The target was a KTSC domain-containing protein from Sphingobacterium: MDFNRKFQHNVDGRTITFDVTYDPKTHFFTVLESGQQERYHLKFDMNTRIWRTEDGPKPQIAVEELATLVQKSFGHFM

The starting antibody Fv, numbered sequentially along each chain: VH: QVQLVQSGAEVKKPGSSVKVSCKASGGTITFVMFHWVRQAPGQGLEWIGRINYEDGITNYNQKFKGRATITADKSTSTAYMELSSLRSEDTAVYYCAREDDLFQPGMAYWGQGTLVTVSS VL: QIQLTQSPSSLSASVGDRVTITCSASSSSRYLYWYQQKPGKAPKAWIYYASNLYSGVPSRFSGSGSGTDYTLTISSLQPEDFATYYCQQFYDLLYTFGGGTKVEIK

The two are predicted to dock like this:
């Protein structure tokens, strides 16, 4: 099972590459944006359905937009 | 392929209880919710409640709280919905549905439905 | 209590028609979904987050809206599109379905 995805997205006329790794034990995503030195975590609370980021720099796009892109990138792995 | 297979049709008397099963098979099961949704003859869809398969936390439509009990058995990959104190208006097709909001939002997979008929 | 009002409750249309159905919610939430159901069958997931098509849904379908008002549009109705369409919202830990819109052949 490949738990890493890379995708690009335009942000204010710039193309940013998102390098995303999923951990199936914790259900966290570790995200590195092109041009950044540090990673951050993207987390989903299944019971409240809230997405949030923590443990690093803030994403350059809205968290909900990031979550949608991550969902599309991983697709139906089941 | 992900499949949800439900238990067979039931005929029940008013005041009794019914327990419907939903066995999940196929695919890679991760961080998922199971929902129960019913549909009375000629009527629309009505959400009963759901269970977080990972931690067992449930949430119910207030209309059914106190009568509906949703459970899951991880060893058999099966979700259950029990409805007590049955009335004729509980006659409906009962569906289970699976939500994988992490990768595929919404109720993406549905069982075939279980007809429950409540009559004297 | 959350309410979803679908309009119309039913409509008749011909193959090739542009069809628009609406869903009006009492509460604002981006978690708005559409399902297609044919008689005797379980619902099928159709649109998520108001405007995103599930895999395999034909591109003639589109969803739009924000806040409390949402639409599902079929740009050119096909024979296989005659069905009942339900909207569904997640808000405040509750899952609520609309009453459905039946699309029938004229």
């Amino acid at each position: 099972m490949d738990f890493n995805r890379k995708f690009q997205h335009n942000v204010d006329g710039r193309t940013i590459t998102f390098d995303v790794t999923y951990d199936p034990k914790t259900h966290f995503f570790t995200v590195l944006e092109s041009g950044q030195q540090e990673r951050y975590h993207l987390k989903f609370d299944m019971n409240t359905r809230i997405w949030r980021t923590e443990d690093g720099p803030k994403p350059q796009i809205a968290v909900e937009e990031l979550a949608t892109l991550v969902q599309k990138s991983f697709g139906h792995f089941m | 392929q992900v499949q949800l297979v439900q238990s067979g049709a039931e005929v029940k008397k008013p005041g009794s209880s019914v327990k419907v099963s939903c066995k999940a098979s196929g695919g890679t099961i991760t961080f998922v919710m199971f929902h129960w949704v019913r549909q009375a003859p000629g009527q629309g869809l009505e959400w009963i409640g759901r269970i977080n398969y990972e931690d067992g936390i449930t949430n119910y439509n207030q209309k059914f709280k106190g009568r509906a009990t949703i459970t899951a058995d991880k060893s058999t990959s099966t979700a259950y919905m029990e409805l007590s104190s049955l009335r004729s208006e509980d006659t409906a097709v009962y569906y289970c549905a699976r939500e994988d909001d992490l990768f595929q939002p919404g109720m993406a997979y549905w069982g075939q439905g279980t007809l429950v008929t409540v009559s004297s | 209590q959350i309410q979803l009002t679908q309009s119309p409750s039913s409509l008749s249309a011909s193959v090739g028609d542009r069809v628009t159905i609406t869903c009006s919610a009492s509460s604002s939430s981006r978690y708005l979904y559409w399902y297609q159901q044919k008689p005797g069958k379980a619902p099928k997931a159709w649109i998520y987050y108001a405007s995103n098509l599930y895999s395999g849904v034909p591109s003639r379908f589109s969803g739009s809206g924000s806040g409390t008002d949402y639409t599902l549009t079929i740009s050119s109705l096909q024979p296989e599109d005659f069905a009942t369409y339900y909207c569904q919202q997640f808000y405040d830990l509750l899952y609520t379905f609309g009453g459905g819109t039946k699309v029938e052949i004229k």

All structures and outcomes here were computational predictions about the binding interface, not measurements.

## Mutant 1

With heavy N52D + light R30K, predicted binding got worse. Heavy N52 had hydrogen-bonded to target N47, and light R30 had rested against target E64. The mutant could not be placed reliably on the target, so the cause stayed unclear.

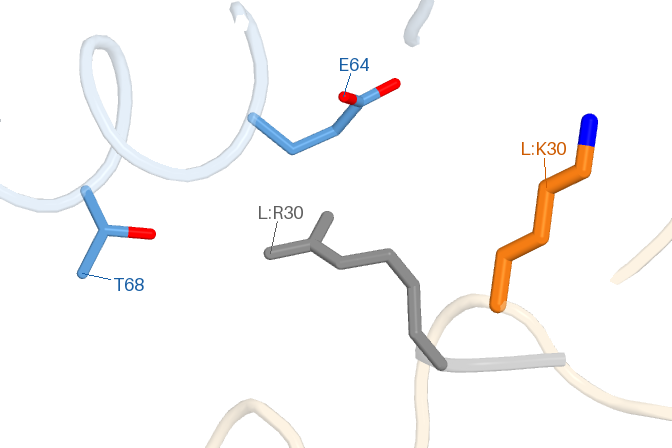
Light R30K, overlaid on the earlier pose near target E64 and T68, with the old side chain gray, the new one orange and target residues blue. Dashes in these pictures mark polar contacts in a single prediction; a bond that most other predictions lack is treated as absent in the text.

## Mutant 2

For heavy Q104P + A108N, both in CDR-H3, the predicted outcome was a gain of affinity. Proline traded a hydrogen bond to target H76 for packing against it, while heavy position 108 made no steady contact before or after. Proline may have usefully stiffened the loop, though its effect was not isolated. Heavy D101 gained a hydrogen bond to target H27 but lost its salt bridge to target R49. Both mutations were kept.

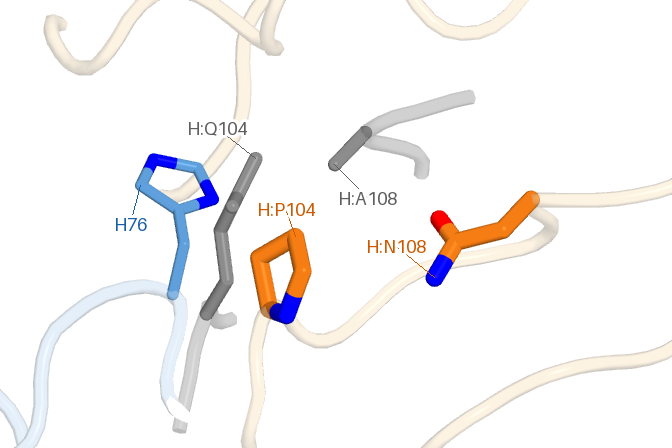
Heavy Q104P + A108N with target H76.

## Mutant 3

Modeled next was heavy L102F + light Y49N, which appeared to enhance binding. In CDR-H3, leucine had touched target H27, F29, F44, W51 and Q71. Phenylalanine exchanged Q71 for target Y22, and its ring plausibly suited this aromatic pocket better. Light position 49, in CDR-L2, gave up only marginal contacts, and the heavy D101 salt bridge returned. This became the best design so far.

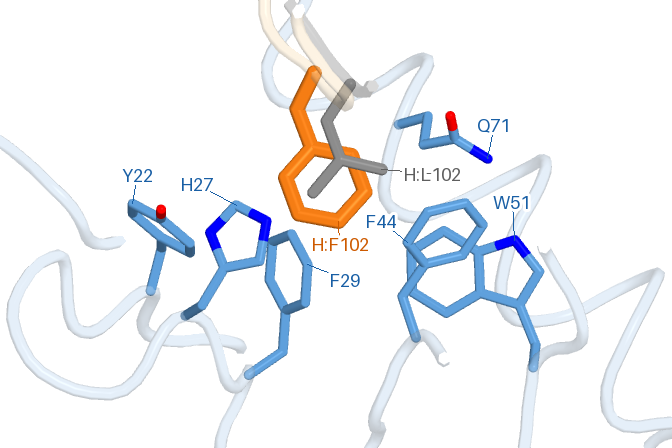
Heavy L102F among target Y22, H27, F29, F44, W51 and Q71.

## Mutant 4

There was reason to expect much weaker binding from heavy P104Q + N108E. Glutamine still packed against target H76, which the glutamate only grazed. However, heavy F31 lost target K25 and T26, and heavy D101 lost its salt bridge, suggesting a wider shift in fit. Neither mutation was kept.

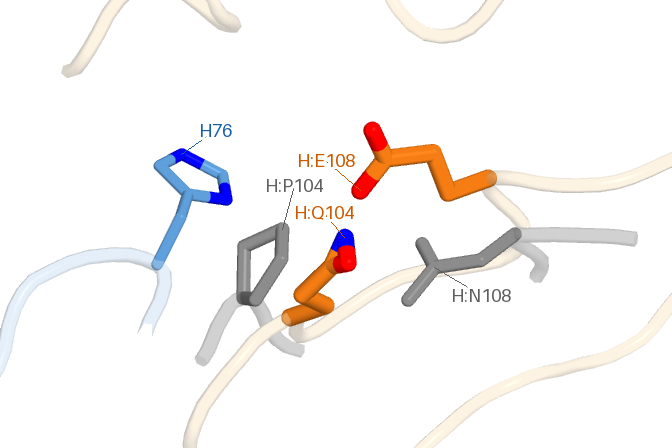
Heavy P104Q + N108E with target H76.

## Mutant 5

If tested, heavy E54R + heavy I57T + light S55L was expected to beat the best design so far. The two CDR-H2 changes loosened contacts with target M46 and N47, respectively. Light L55 reached target H76, whereas serine had made no steady contact. That added packing could explain the gain, although the mutations were not separated. All three were carried forward.

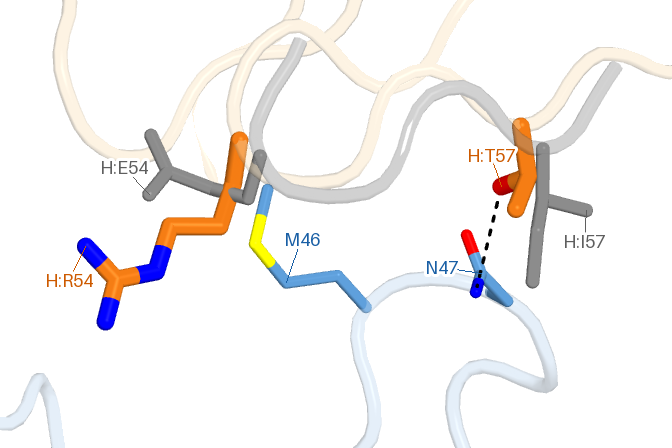
Heavy E54R + I57T with target M46 and N47.

## Mutant 6

I'd call heavy F103V + P104H a big loser for predicted binding. Heavy F103 had nestled among target Y22, F29, F74 and F77, whereas valine touched only target G75, probably being too short to span that patch. Histidine retained proline's contact with target H76.

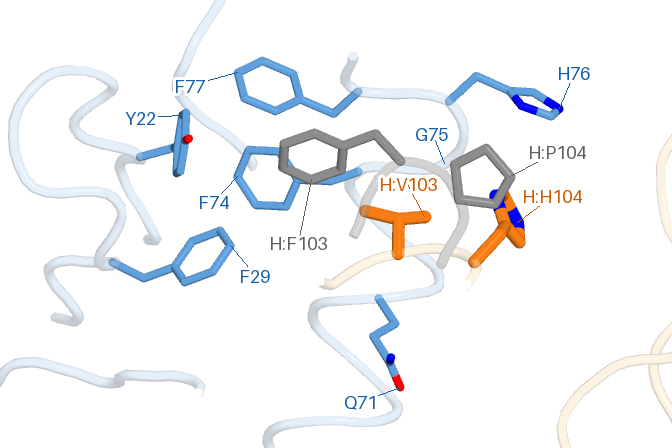
Heavy F103V + P104H with target Y22, F29, F74, G75, H76 and F77.

## Mutant 7

When it came to heavy F102L + F103V, modeled binding got far worse. Leucine kept the pocket contacts and added a backbone hydrogen bond to target Q71. Valine reached only target Q71 and F74, and heavy P104 came away from target H76. Losing the heavy F103 ring again looked costly.

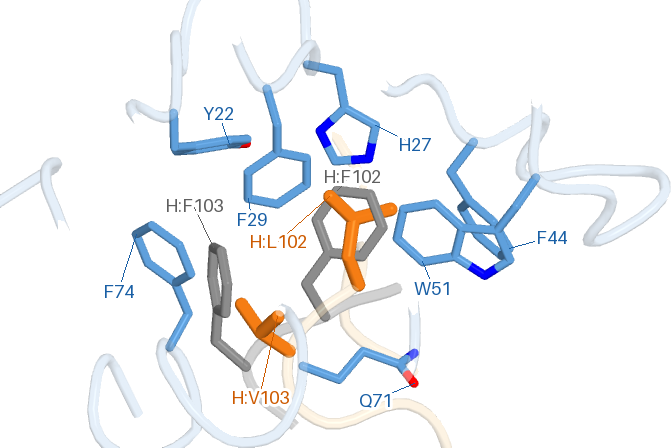
Heavy F102L + F103V with target Y22, H27, F29, F44, W51, Q71 and F74.

## Mutant 8

For heavy F102L + light N49Q, the prediction was a loss of affinity. Leucine stayed in the pocket but lost target Y22, while light position 49 only brushed target Q71 either way. The heavy D101 salt bridge also went. The smaller pocket residue seemed the likelier cause.

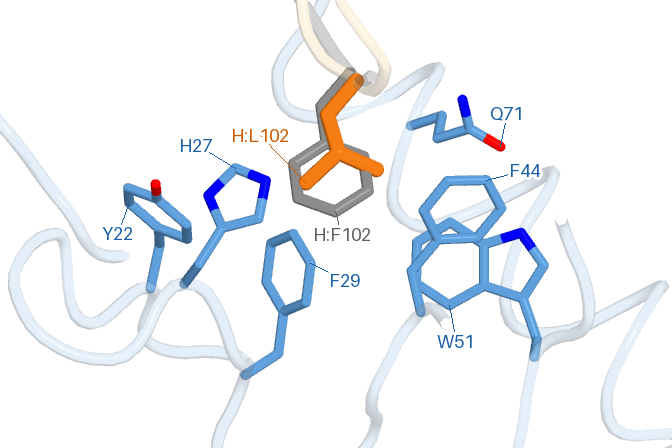
Heavy F102L among target Y22, H27, F29, F44, W51 and Q71.

## Mutant 9

The model of heavy R50Q + heavy P104S + light F90L indicated severely impaired binding. Glutamine lost a faint contact with target N47, and serine lost proline's packing against target H76. In CDR-L3, leucine held target R49 but let go of T48. Any of these losses could have contributed.

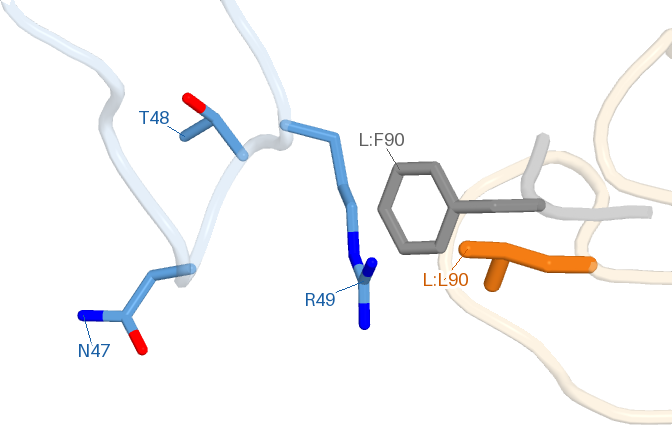
Light F90L with target N47, T48 and R49.

## Mutant 10

Heavy D101T + light Y95I was expected to make binding much weaker. Threonine kept aspartate's contacts with target H27 and F44 but, being uncharged, could not form the salt bridge to target R49. The backbone hydrogen bond to target Q71 also disappeared. Light position 95 only skimmed target R49 before and after.

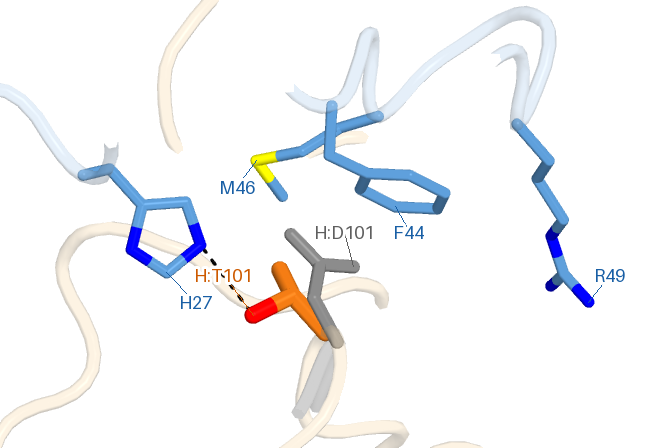
Heavy D101T with target H27, F44, M46 and R49.

## Mutant 11

Heavy T57I + D101P + F103V was predicted to finish far behind the best design so far. Heavy position 57 remained marginal at target N47. Proline replaced aspartate's polar bonds with packing against target H27 and M46, while valine lost target Y22, F29 and F77, as in the other mutants carrying it.

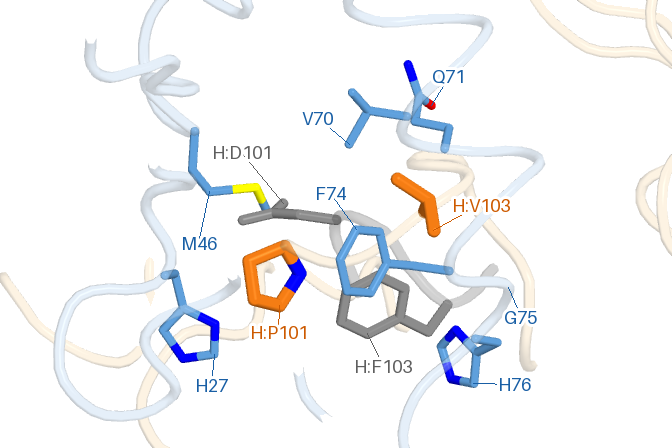
Heavy D101P + F103V with target H27, M46, Q71 and F74.

## Mutant 12

I'd count heavy F102I + light N52T + light L55S as a predicted loser. Isoleucine missed target Y22, and the light mutations removed a faint contact with target K72 and the packing against target H76. Smaller side chains apparently covered the site less well.

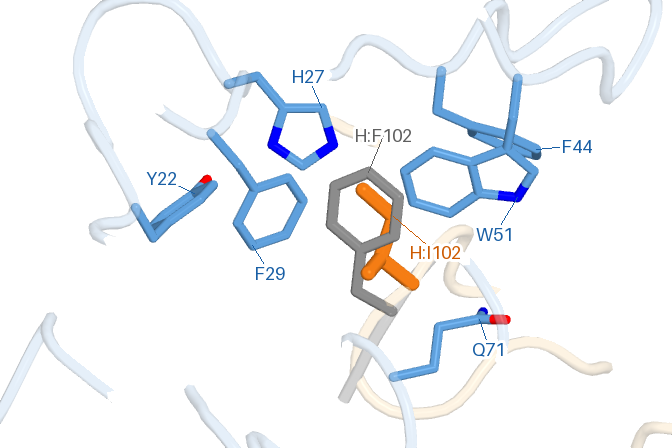
Heavy F102I among target Y22, H27, F29, F44, W51 and Q71.

## Mutant 13

As for heavy D101H + F102R, computed binding got far worse. Histidine retained only the packing against target F44. Arginine hydrogen-bonded to target Y22 and H27 but lost F29, F44 and W51, consistent with a charged group being poorly suited to a largely hydrophobic pocket.

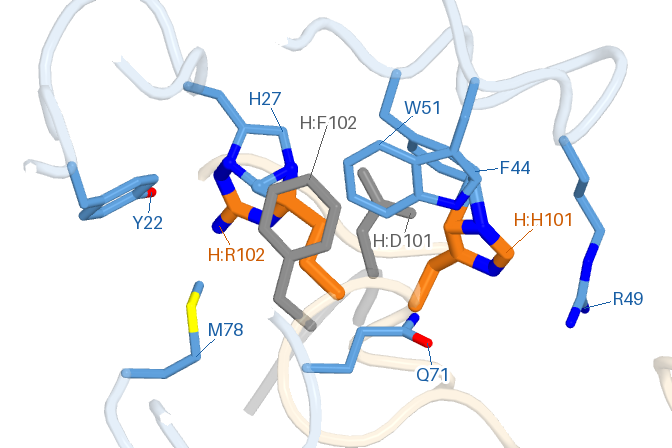
Heavy D101H + F102R with target Y22, H27, F44, R49 and W51.

## Mutant 14

Heavy T57Q + F102L came with a predicted loss of affinity. Glutamine packed more closely against target N47, and heavy R50 gained a hydrogen bond there. Those additions apparently did not offset leucine exchanging target Y22 for Q71, along with lost contacts at heavy F31 and D101.

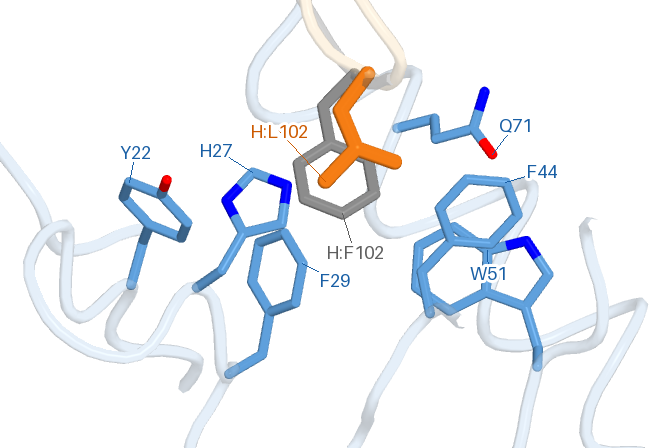
Heavy F102L with target Y22, H27, F29, F44, W51 and Q71.

## Mutant 15

What was modeled here was heavy R54Y + D101A, and it appeared to impair binding. Tyrosine lost arginine's slight contact with target M46. Alanine packed against target F44 and M46 but made none of aspartate's bonds to target H27, R49 and Q71, which may have contributed.

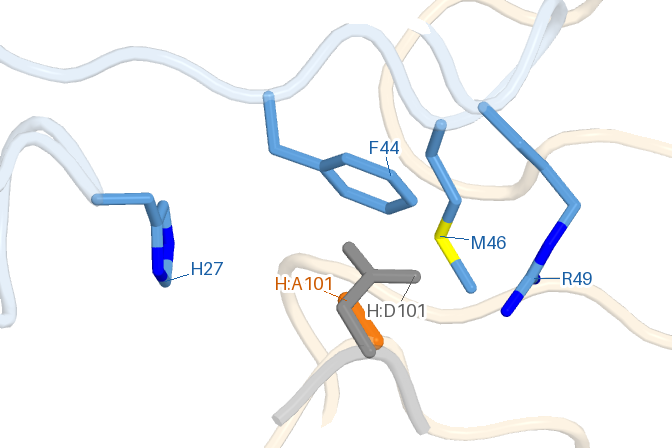
Heavy D101A with target H27, F44, M46 and R49.

## Mutant 16

There was reason to expect that heavy D101P + light L55S left binding about the same. Proline lost aspartate's polar bonds while packing against target F44 and M46, and serine only grazed target H76. New hydrogen bonds, from heavy T30 to target H27 and heavy R50 to target N47, may have compensated. The pair was not kept.

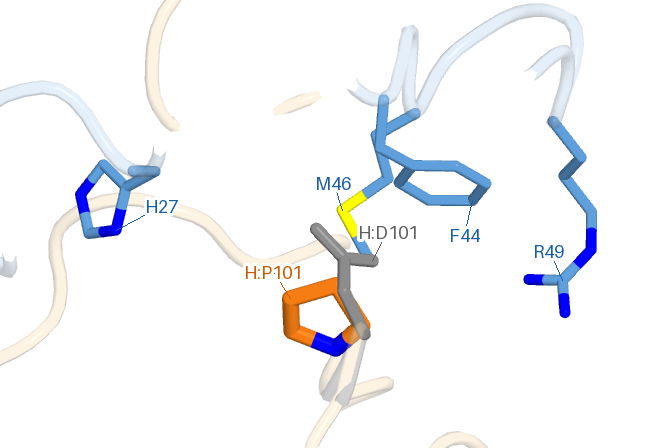
Heavy D101P with target H27, F44, M46 and R49.

## What the predictions favored

The overall best was mutant 5, predicted to bind far better than the start: VH: QVQLVQSGAEVKKPGSSVKVSCKASGGTITFVMFHWVRQAPGQGLEWIGRINYRDGTTNYNQKFKGRATITADKSTSTAYMELSSLRSEDTAVYYCAREDDFFPPGMNYWGQGTLVTVSS VL: QIQLTQSPSSLSASVGDRVTITCSASSSSRYLYWYQQKPGKAPKAWIYNASNLYLGVPSRFSGSGSGTDYTLTISSLQPEDFATYYCQQFYDLLYTFGGGTKVEIK

It carried heavy E54R + I57T + L102F + Q104P + A108N and light Y49N + S55L.

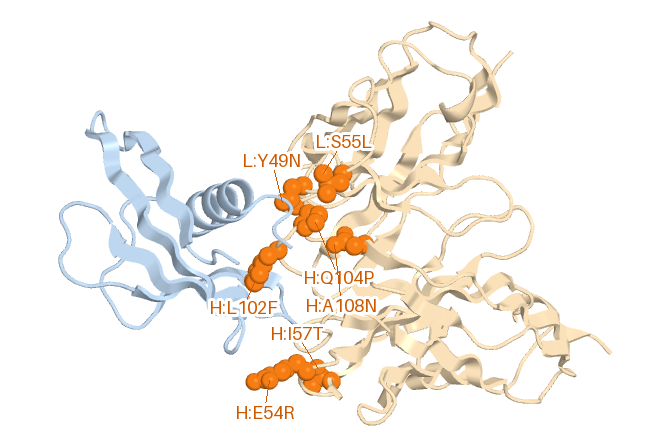
The whole final complex, with the target pale blue, the binder pale orange and side chains that differ from the start as orange spheres.

Since mutations always came in groups, preferences at single positions remained inferences. The clearest was for two aromatic rings in CDR-H3: heavy F102 against target Y22, H27, F29, F44 and W51, and heavy F103 against target Y22, F29, F74 and F77. Beside them, the predictions favored nonpolar packing on target H76 from heavy P104 and light L55.

Around that core, acidic heavy E99 and D101 paired with target R49, which light F90 also covered. Heavy F31 lay against target K25, T26, H27 and M46, polar heavy N52 and D55 hydrogen-bonded to target N47, and light R30 paired with target E64. Aspartate was the safest choice at heavy 101, although proline was tolerated in one combination, so its salt bridge did not look indispensable.

The predictions argued against aliphatic residues or arginine at heavy 102, and especially against shrinking heavy F103 to valine or giving up heavy P104.